The target is a bacterial CBS domain-containing protein.

Target sequence: MAIARDLLKSKRQDFIVSVPPYATVLEAIKVMADNNVGALLVMQDGKIAGIISERDIVRKVDLLGKISATALVREIMTEKVLYVNASQPIQECMALMTEKRIRHLPVLDGEQLLGVISIGDVLRDAIDEREFIISQLEHYIRAGG

Starting minibinder sequence: MSNAYFSPEDLRREREFAIREIREVRRIRRNSENGEIRALLLYLLFRYMEQLERVEIVLRQRQ

This is the structural model for those sequences.
Amino acid sequence: MAIARDLLKSKRQDFIVSVPPYATVLEAIKVMADNNVGALLVMQDGKIAGIISERDIVRKVDLLGKISATALVREIMTEKVLYVNASQPIQECMALMTEKRIRHLPVLDGEQLLGVISIGDVLRDAIDEREFIISQLEHYIRAGG
Amino acid sequence: MSNAYFSPEDLRREREFAIREIREVRRIRRNSENGEIRALLLYLLFRYMEQLERVEIVLRQRQ
């Protein structure tokens, strides 16, 4: 059965993408966009301080009503971070994310951080990228462009 | 890896999530006057629209 390590390998990401807690939300989104990820680990002094996701940004922008472009990651990040072992079956990772209502899981091998997996990664892995592109084109053609 | 990790209920939940996030992002963006925040929200809108399309593809493939 496929395990968390297998999903990480399919992402073609060879390094950990993170930001410090004092980065701005705008900086974090740019990092997410540049790396095609929906969440970042928040790291301080070699430790995981939290995780910031697209969902965190949407909810906090709505709740605060006044979040400026200078809002800091530490102000909206999720501080309680659950993780899985690299050998954890993907089905168990999905079950954990569903049960805890979270969408991203750091993956560790012993004490070594390998990366982050998400529900979006599982979904993307289930779809041929050529099929996704064809679907997008069909929508444009049928809608008149 | 395959779409076997998604039950029909999982796919329905993911579709509802994407639709809700799209609606919320549009609402927040419509009410924002800050250009940088509006651009950020537009990017997130496209991200959620892509997620919705991926869910729809998986649902279609199972039919």

All structures and outcomes described here were computed, with each design judged at its predicted interface, and none was measured.

The first variant put tyrosine in place of the binder's Phe17, on helix 1, and alanine in place of Leu40, on helix 2. The modelled interface improved, and this became the working design. Tyr17 lay against the target's Arg55 and Arg103, as phenylalanine had, and Ala40 still reached the target's Ile29. Nearby, the binder's Glu24 and Ile28 gained contact with the target's Val58, while its Leu44 and Arg47 stopped packing on the target's Glu54. These mixed changes did not clearly explain the gain.

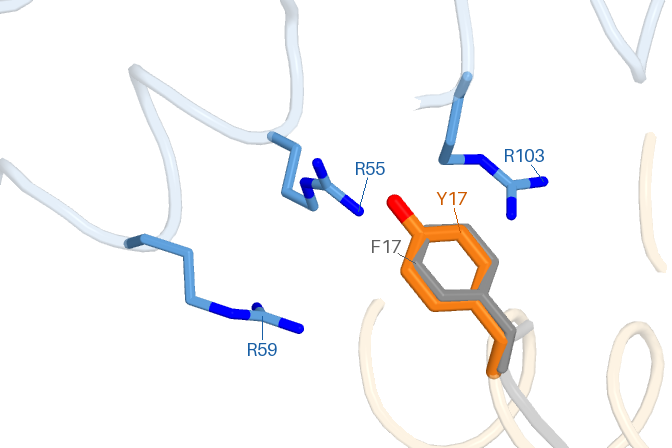
Tyrosine in place of Phe17 near the target's Arg55, Arg59 and Arg103, with the old side chain gray, the new one orange and target residues blue. Each close-up shows one of several predicted models, with close polar atoms joined by dashes; a bond that most other predictions lack is treated as absent in the text.

Aspartate in place of Glu14, on helix 1, was paired with lysine in place of Arg47, on helix 2. Predicted binding was greatly reduced, and no reliable pose emerged. Glu14 had formed a salt bridge with the target's Arg103 and touched Ile119. Arg47 had formed a salt bridge with the target's Glu54 and a hydrogen bond with Asn36. Both swaps preserved charge, so reach and geometry may have mattered: aspartate is shorter than glutamate, and lysine lacks arginine's broad hydrogen-bonding group.

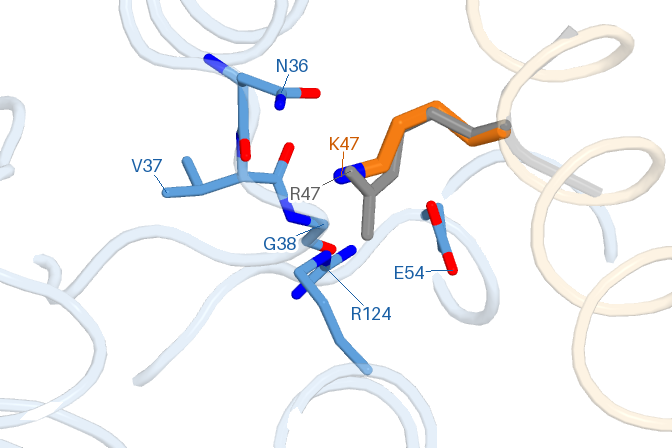
Lysine in place of Arg47, laid onto the earlier pose beside the target's Asn36, Val37 and Glu54.

Next, helix 2 received histidine in place of Gln51 and leucine in place of Val58. This variant outperformed the working design in silico and replaced it. Position 51 traded a hydrogen bond to the target's Glu54 for packing against Leu123. The binder's Val58 had rested on the target's Ile127 alone, whereas the longer leucine also reached Leu123 and Ala126. Fuller coverage of this hydrophobic patch probably helped, though the credit could not be divided. The binder's Tyr17 also gained a hydrogen bond to the target's Arg103.

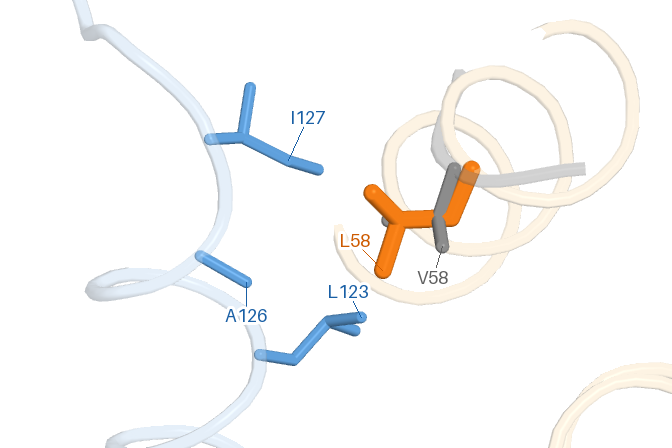
Leucine in place of the binder's Val58, with the target's Leu123, Ala126 and Ile127.

With lysine in place of Arg47 and tyrosine in place of His51, the modelled interface deteriorated, and neither swap was kept. Lys47 preserved the salt bridge to the target's Glu54 and hydrogen-bonded to the backbone of Val37 instead of to Asn36. Tyr51 stayed on the target's Leu123 and added a hydrogen bond to Arg103. These reasonable-looking contacts left the decline unexplained, although packing was lost elsewhere, including that of the binder's Leu44 on the target's Ile57. Lys47 had now appeared in two weaker variants, though never alone.

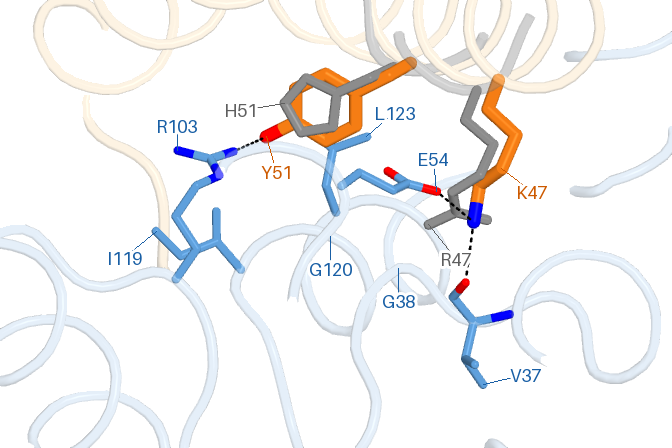
Lysine in place of Arg47 and tyrosine in place of His51, near the target's Val37, Glu54, Arg103 and Leu123.

Two loop swaps followed, isoleucine in place of Tyr5 and aspartate in place of Asn34. Together they were expected to reduce affinity sharply. Tyr5 had spread its ring across the target's Ile90, Gln91 and Val122, but isoleucine only grazed Gln91. Asn34 had merely brushed the target's Ala69, and aspartate found no lasting partner. The lost aromatic packing seemed the likelier cause, since position 34 had little contact to lose.

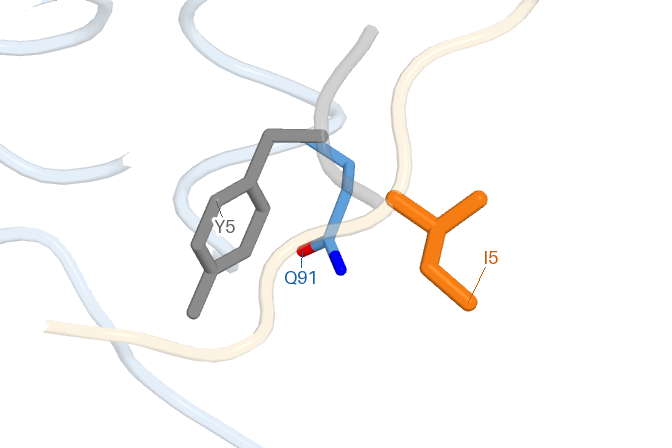
Isoleucine in place of Tyr5 near the target's Gln91, with the old binder laid onto the new pose.

Valine in place of Glu14 came with tyrosine in place of Val55, on helix 2. The variant underperformed badly in silico and could not be placed on the target with confidence. Valine could not supply Glu14's salt bridge to the target's Arg103. The binder's Val55 had sat against the target's Leu123, where a large ring may have been hard to accommodate. Either swap could have been responsible.

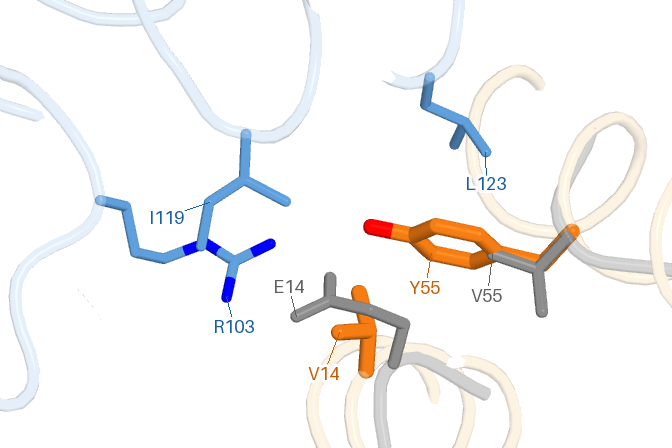
Valine in place of Glu14 and tyrosine in place of Val55, laid onto the earlier pose near the target's Arg103, Ile119 and Leu123.

Another variant carried asparagine in place of Tyr5 and lysine in place of Val55. Predicted binding fell steeply, again without a dependable pose. Asparagine offered a small polar group where the ring had covered the target's Ile90 and Val122, and lysine put a long, charged side chain where valine had met the target's Leu123. Both plausibly suited these hydrophobic surfaces poorly.

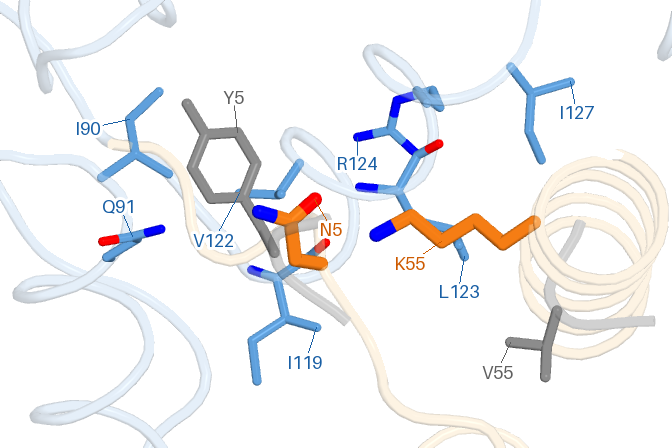
Asparagine in place of Tyr5 and lysine in place of Val55, laid onto the earlier pose near the target's Ile90, Val122 and Leu123.

Isoleucine in place of Ser2, in the N-terminal loop, and alanine in place of Leu58 left predicted binding essentially unchanged, so the working design stood. Ala58 kept only faint contact with the target's Leu123 and Ile127, and the binder's His51 and Val55 also came away from Leu123. Meanwhile Ile2 packed on the target's Ala126 and Ile127, where serine had only skimmed Ala126. A hydrophobic side chain arriving from the loop may have made up for the one removed from the helix.

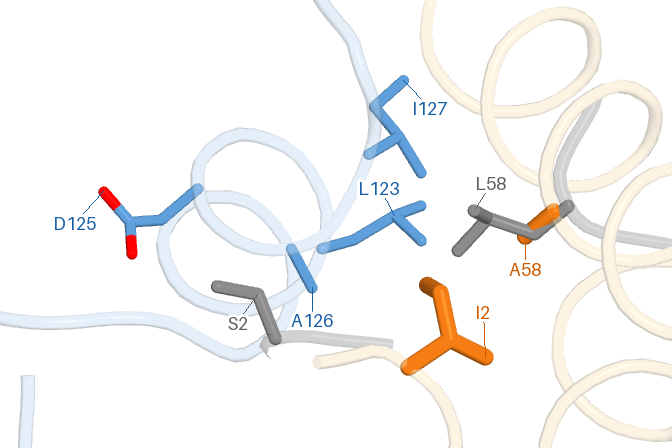
Alanine in place of Leu58 and isoleucine in place of Ser2, beside the target's Leu123, Ala126 and Ile127.

Aspartate in place of Glu21, on helix 1, was combined with glutamate in place of Gln61, near the end of helix 2. The modelled interface deteriorated markedly. Asp21 kept the salt bridge to the target's Arg59 and added another to Arg55, but the binder's Tyr17 lost its packing and hydrogen bond with the target's Arg103. Gln61 had hydrogen-bonded to the target's Glu131, and glutamate now set a negative charge beside that acid. Repulsion there, the disturbance around Tyr17, or both may have outweighed the extra salt bridge.

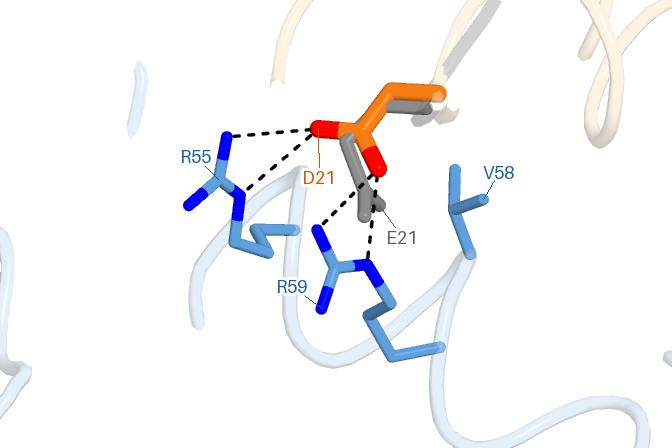
Aspartate in place of Glu21, with the target's Arg55, Val58 and Arg59.

Methionine in place of Glu21 and glutamate in place of Ile37, on helix 2, were expected to reduce affinity severely. The binder adopted a different pose. Position 21 left its salt bridge with the target's Arg59 and lay on Met94 and Leu123, while position 37 left the target's Leu26 and only brushed Arg103. Removing a charge from a basic site and adding one at a hydrophobic site could each have undermined the original arrangement.

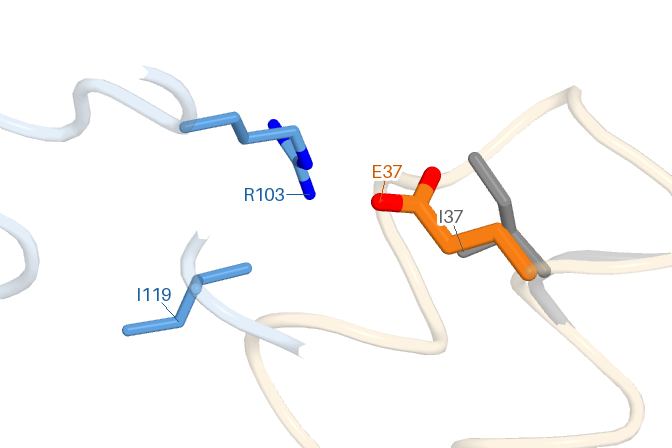
Glutamate in place of Ile37 near the target's Arg103 and Ile119, with the old binder laid onto the new pose.

A variant with tyrosine in place of Phe6, in the N-terminal loop, and valine in place of Ile37 performed about as well as the working design in silico and was not adopted. Phe6 had nestled among the target's Met94, Ile119, Val122 and Leu123, whereas tyrosine lay on Leu123 and Ala126, perhaps because its hydroxyl fitted the hydrophobic site less well. Val37 touched the target's Ile67 instead of Leu26. The binder's His51, Arg54 and Val55 lost packing on the target's Leu123, and the contacts did not show why this cost so little.

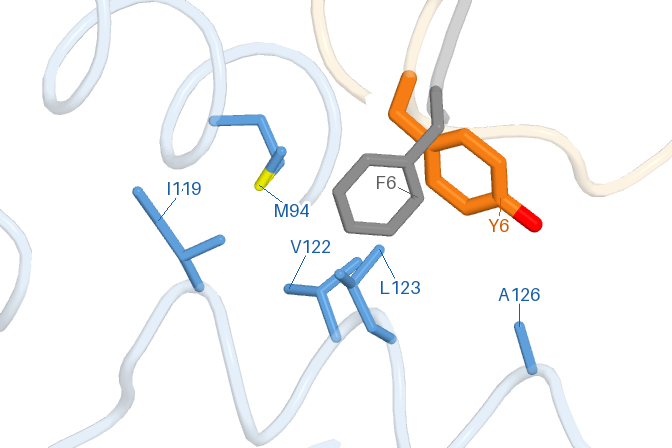
Tyrosine in place of Phe6, with the target's Met94, Ile119, Val122, Leu123 and Ala126.

When leucine went in place of Phe6 and tryptophan in place of Val55, predicted binding was strongly reduced. Leu6 held on to the target's Met94 but lost Ile119, Val122 and Leu123. Trp55 packed on the target's Ile119 and Leu123, yet the binder's Glu14 lost contact with Ile119, and Tyr17 lost its hydrogen bond to the target's Arg103. Leucine may have underfilled its site while tryptophan crowded its neighbours. Every replacement of Val55 had been larger and had fared poorly, always alongside another swap.

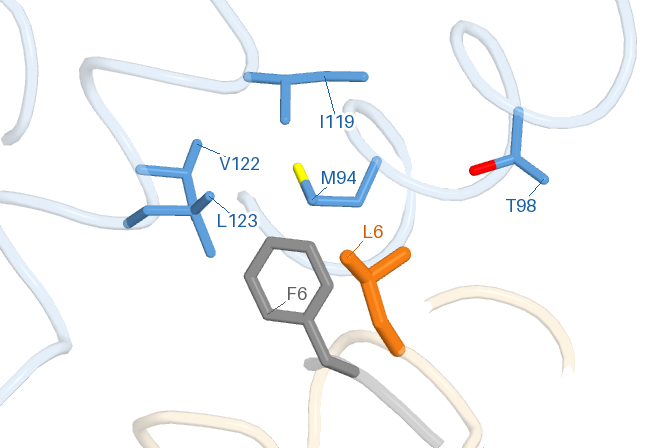
Leucine in place of Phe6, with the target's Met94, Ile119, Val122 and Leu123.

Phenylalanine in place of Ile37 and phenylalanine in place of Tyr48, both on helix 2, were expected to enhance affinity, and both entered the working design. Phe37 retained isoleucine's contact with the target's Leu26 and extended to Ile29 and Ser68. Phe48 packed on the target's Glu54 and Val58 just as tyrosine had, so the hydroxyl appeared dispensable. The broader packing at position 37 was the more visible gain, though it was not tested alone. The improvement came even as the binder's Arg47 lost its hydrogen bond to the target's Asn36.

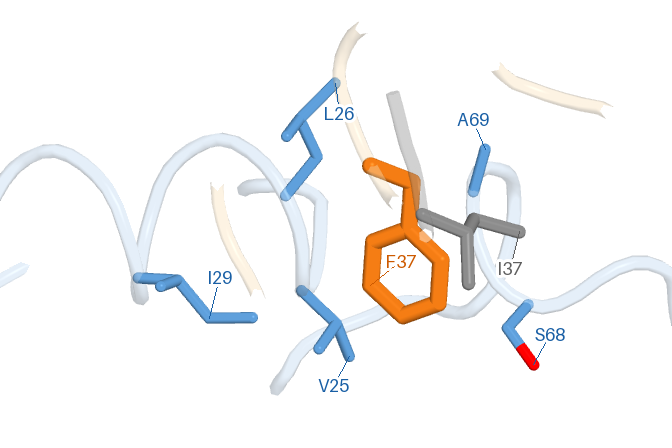
Phenylalanine in place of Ile37, with the target's Leu26, Ile29 and Ser68.

On helix 1, alanine in place of Glu24 and threonine in place of Val25 made no appreciable difference to the modelled interface, and were set aside. Both original side chains had packed on the target's Val58, and both replacements only grazed it. The binder's Ile28 regained an earlier contact with the target's Asp62. This stretch of helix seemed tolerant of looser packing.

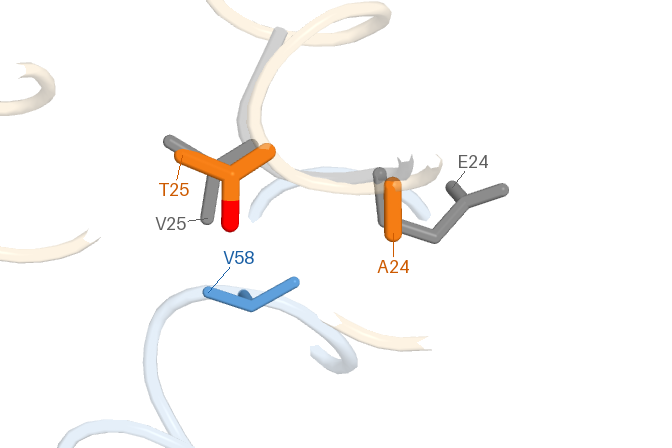
Alanine in place of Glu24 and threonine in place of Val25, beside the target's Val58.

The combination of phenylalanine in place of Tyr5 and phenylalanine in place of Ala40 underperformed in silico. Phe5 retained the packing on the target's Ile90, Gln91 and Val122. Phe40 reached past the target's Ile29 to Met32 and Ile57, and the binder's Tyr43 and Arg47 gained hydrogen bonds to the target's Asn36. However, the binder's Tyr17, Glu24 and Glu36 lost packing on the target's Arg55, Val58 and Leu26, respectively. The bulk at position 40 may have shifted the helices, which would fit the earlier gain with alanine there, but the missing hydroxyl at position 5 could also have mattered.

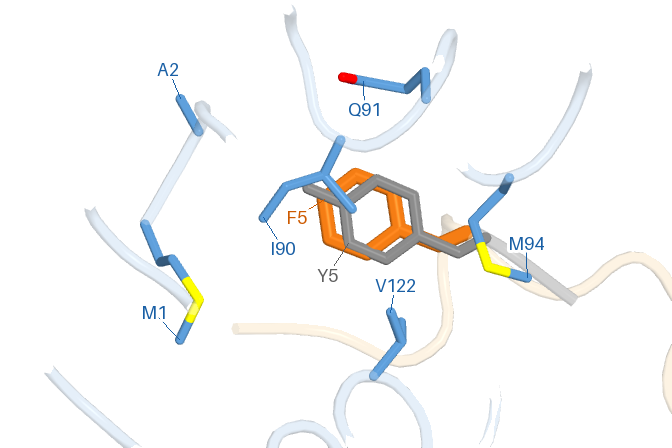
Phenylalanine in place of Tyr5, with the target's Ile90, Gln91 and Val122.

Alanine in place of Glu24 was then paired with arginine in place of Asn31, also on helix 1. Predicted binding was about the same, and the working design was retained. Ala24 again made only light contact with the target's Val58. Asn31 had had no consistent partner, whereas arginine formed a salt bridge with the target's Asp62 and lay against Ile67. The bridge brought no net gain, possibly because charges at the edge of an interface are already well satisfied by water.

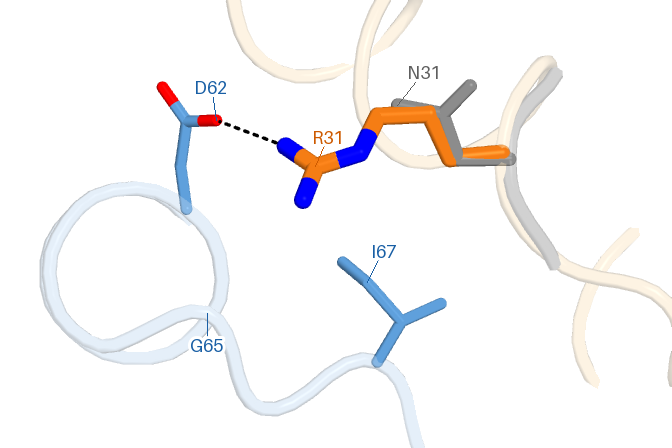
Arginine in place of Asn31, with the target's Asp62, Gly65 and Ile67.

The best design overall carried Tyr17, Phe37, Ala40, Phe48, His51 and Leu58. It had a confidently modelled interface and far outperformed the starting binder in silico.

Final sequence: MSNAYFSPEDLRREREYAIREIREVRRIRRNSENGEFRAALLYLLFRFMEHLERVEILLRQRQ

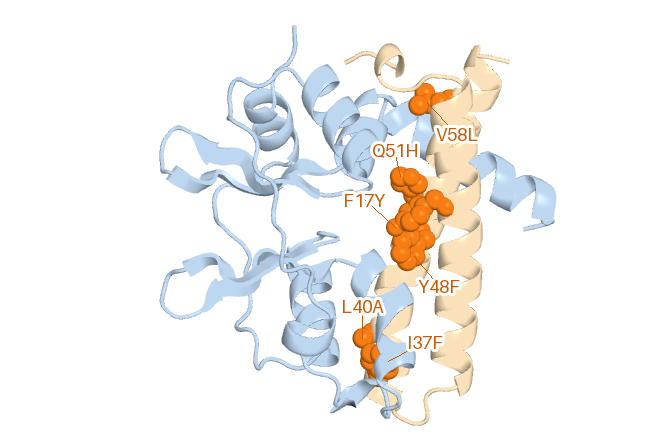
The whole final complex, with the target pale blue, the binder pale orange and side chains that differ from the start as orange spheres.

Because swaps always came in pairs, preferences at single positions remained inferences. The predictions favored aromatic residues in the binder's N-terminal loop, with Tyr5 on the target's Ile90, Gln91 and Val122, and Phe6 among Met94, Ile119, Val122 and Leu123. The target's Leu123 and Ile127 patch suited the binder's His51, a compact Val55 and Leu58, with some room to rearrange the packing. Around the target's Leu26 and Ile29, the preferred pairing was a large hydrophobic ring at binder position 37 and a small residue at 40, while the binder's Phe48 covered the target's Glu54 and Val58.

Among polar contacts, the predictions favored the binder's Glu14 and Tyr17 at the target's Arg103, Glu21 at its Arg59, Arg47 at its Glu54, and a neutral Gln61 at its Glu131. Binder positions 24, 25 and 31 appeared forgiving. The models argued against losing the rings at 5 and 6, enlarging 40 or 55, putting an acid at 37 or 61, and altering the salt-bridging residues at 14, 21 and 47, even when their charge was preserved.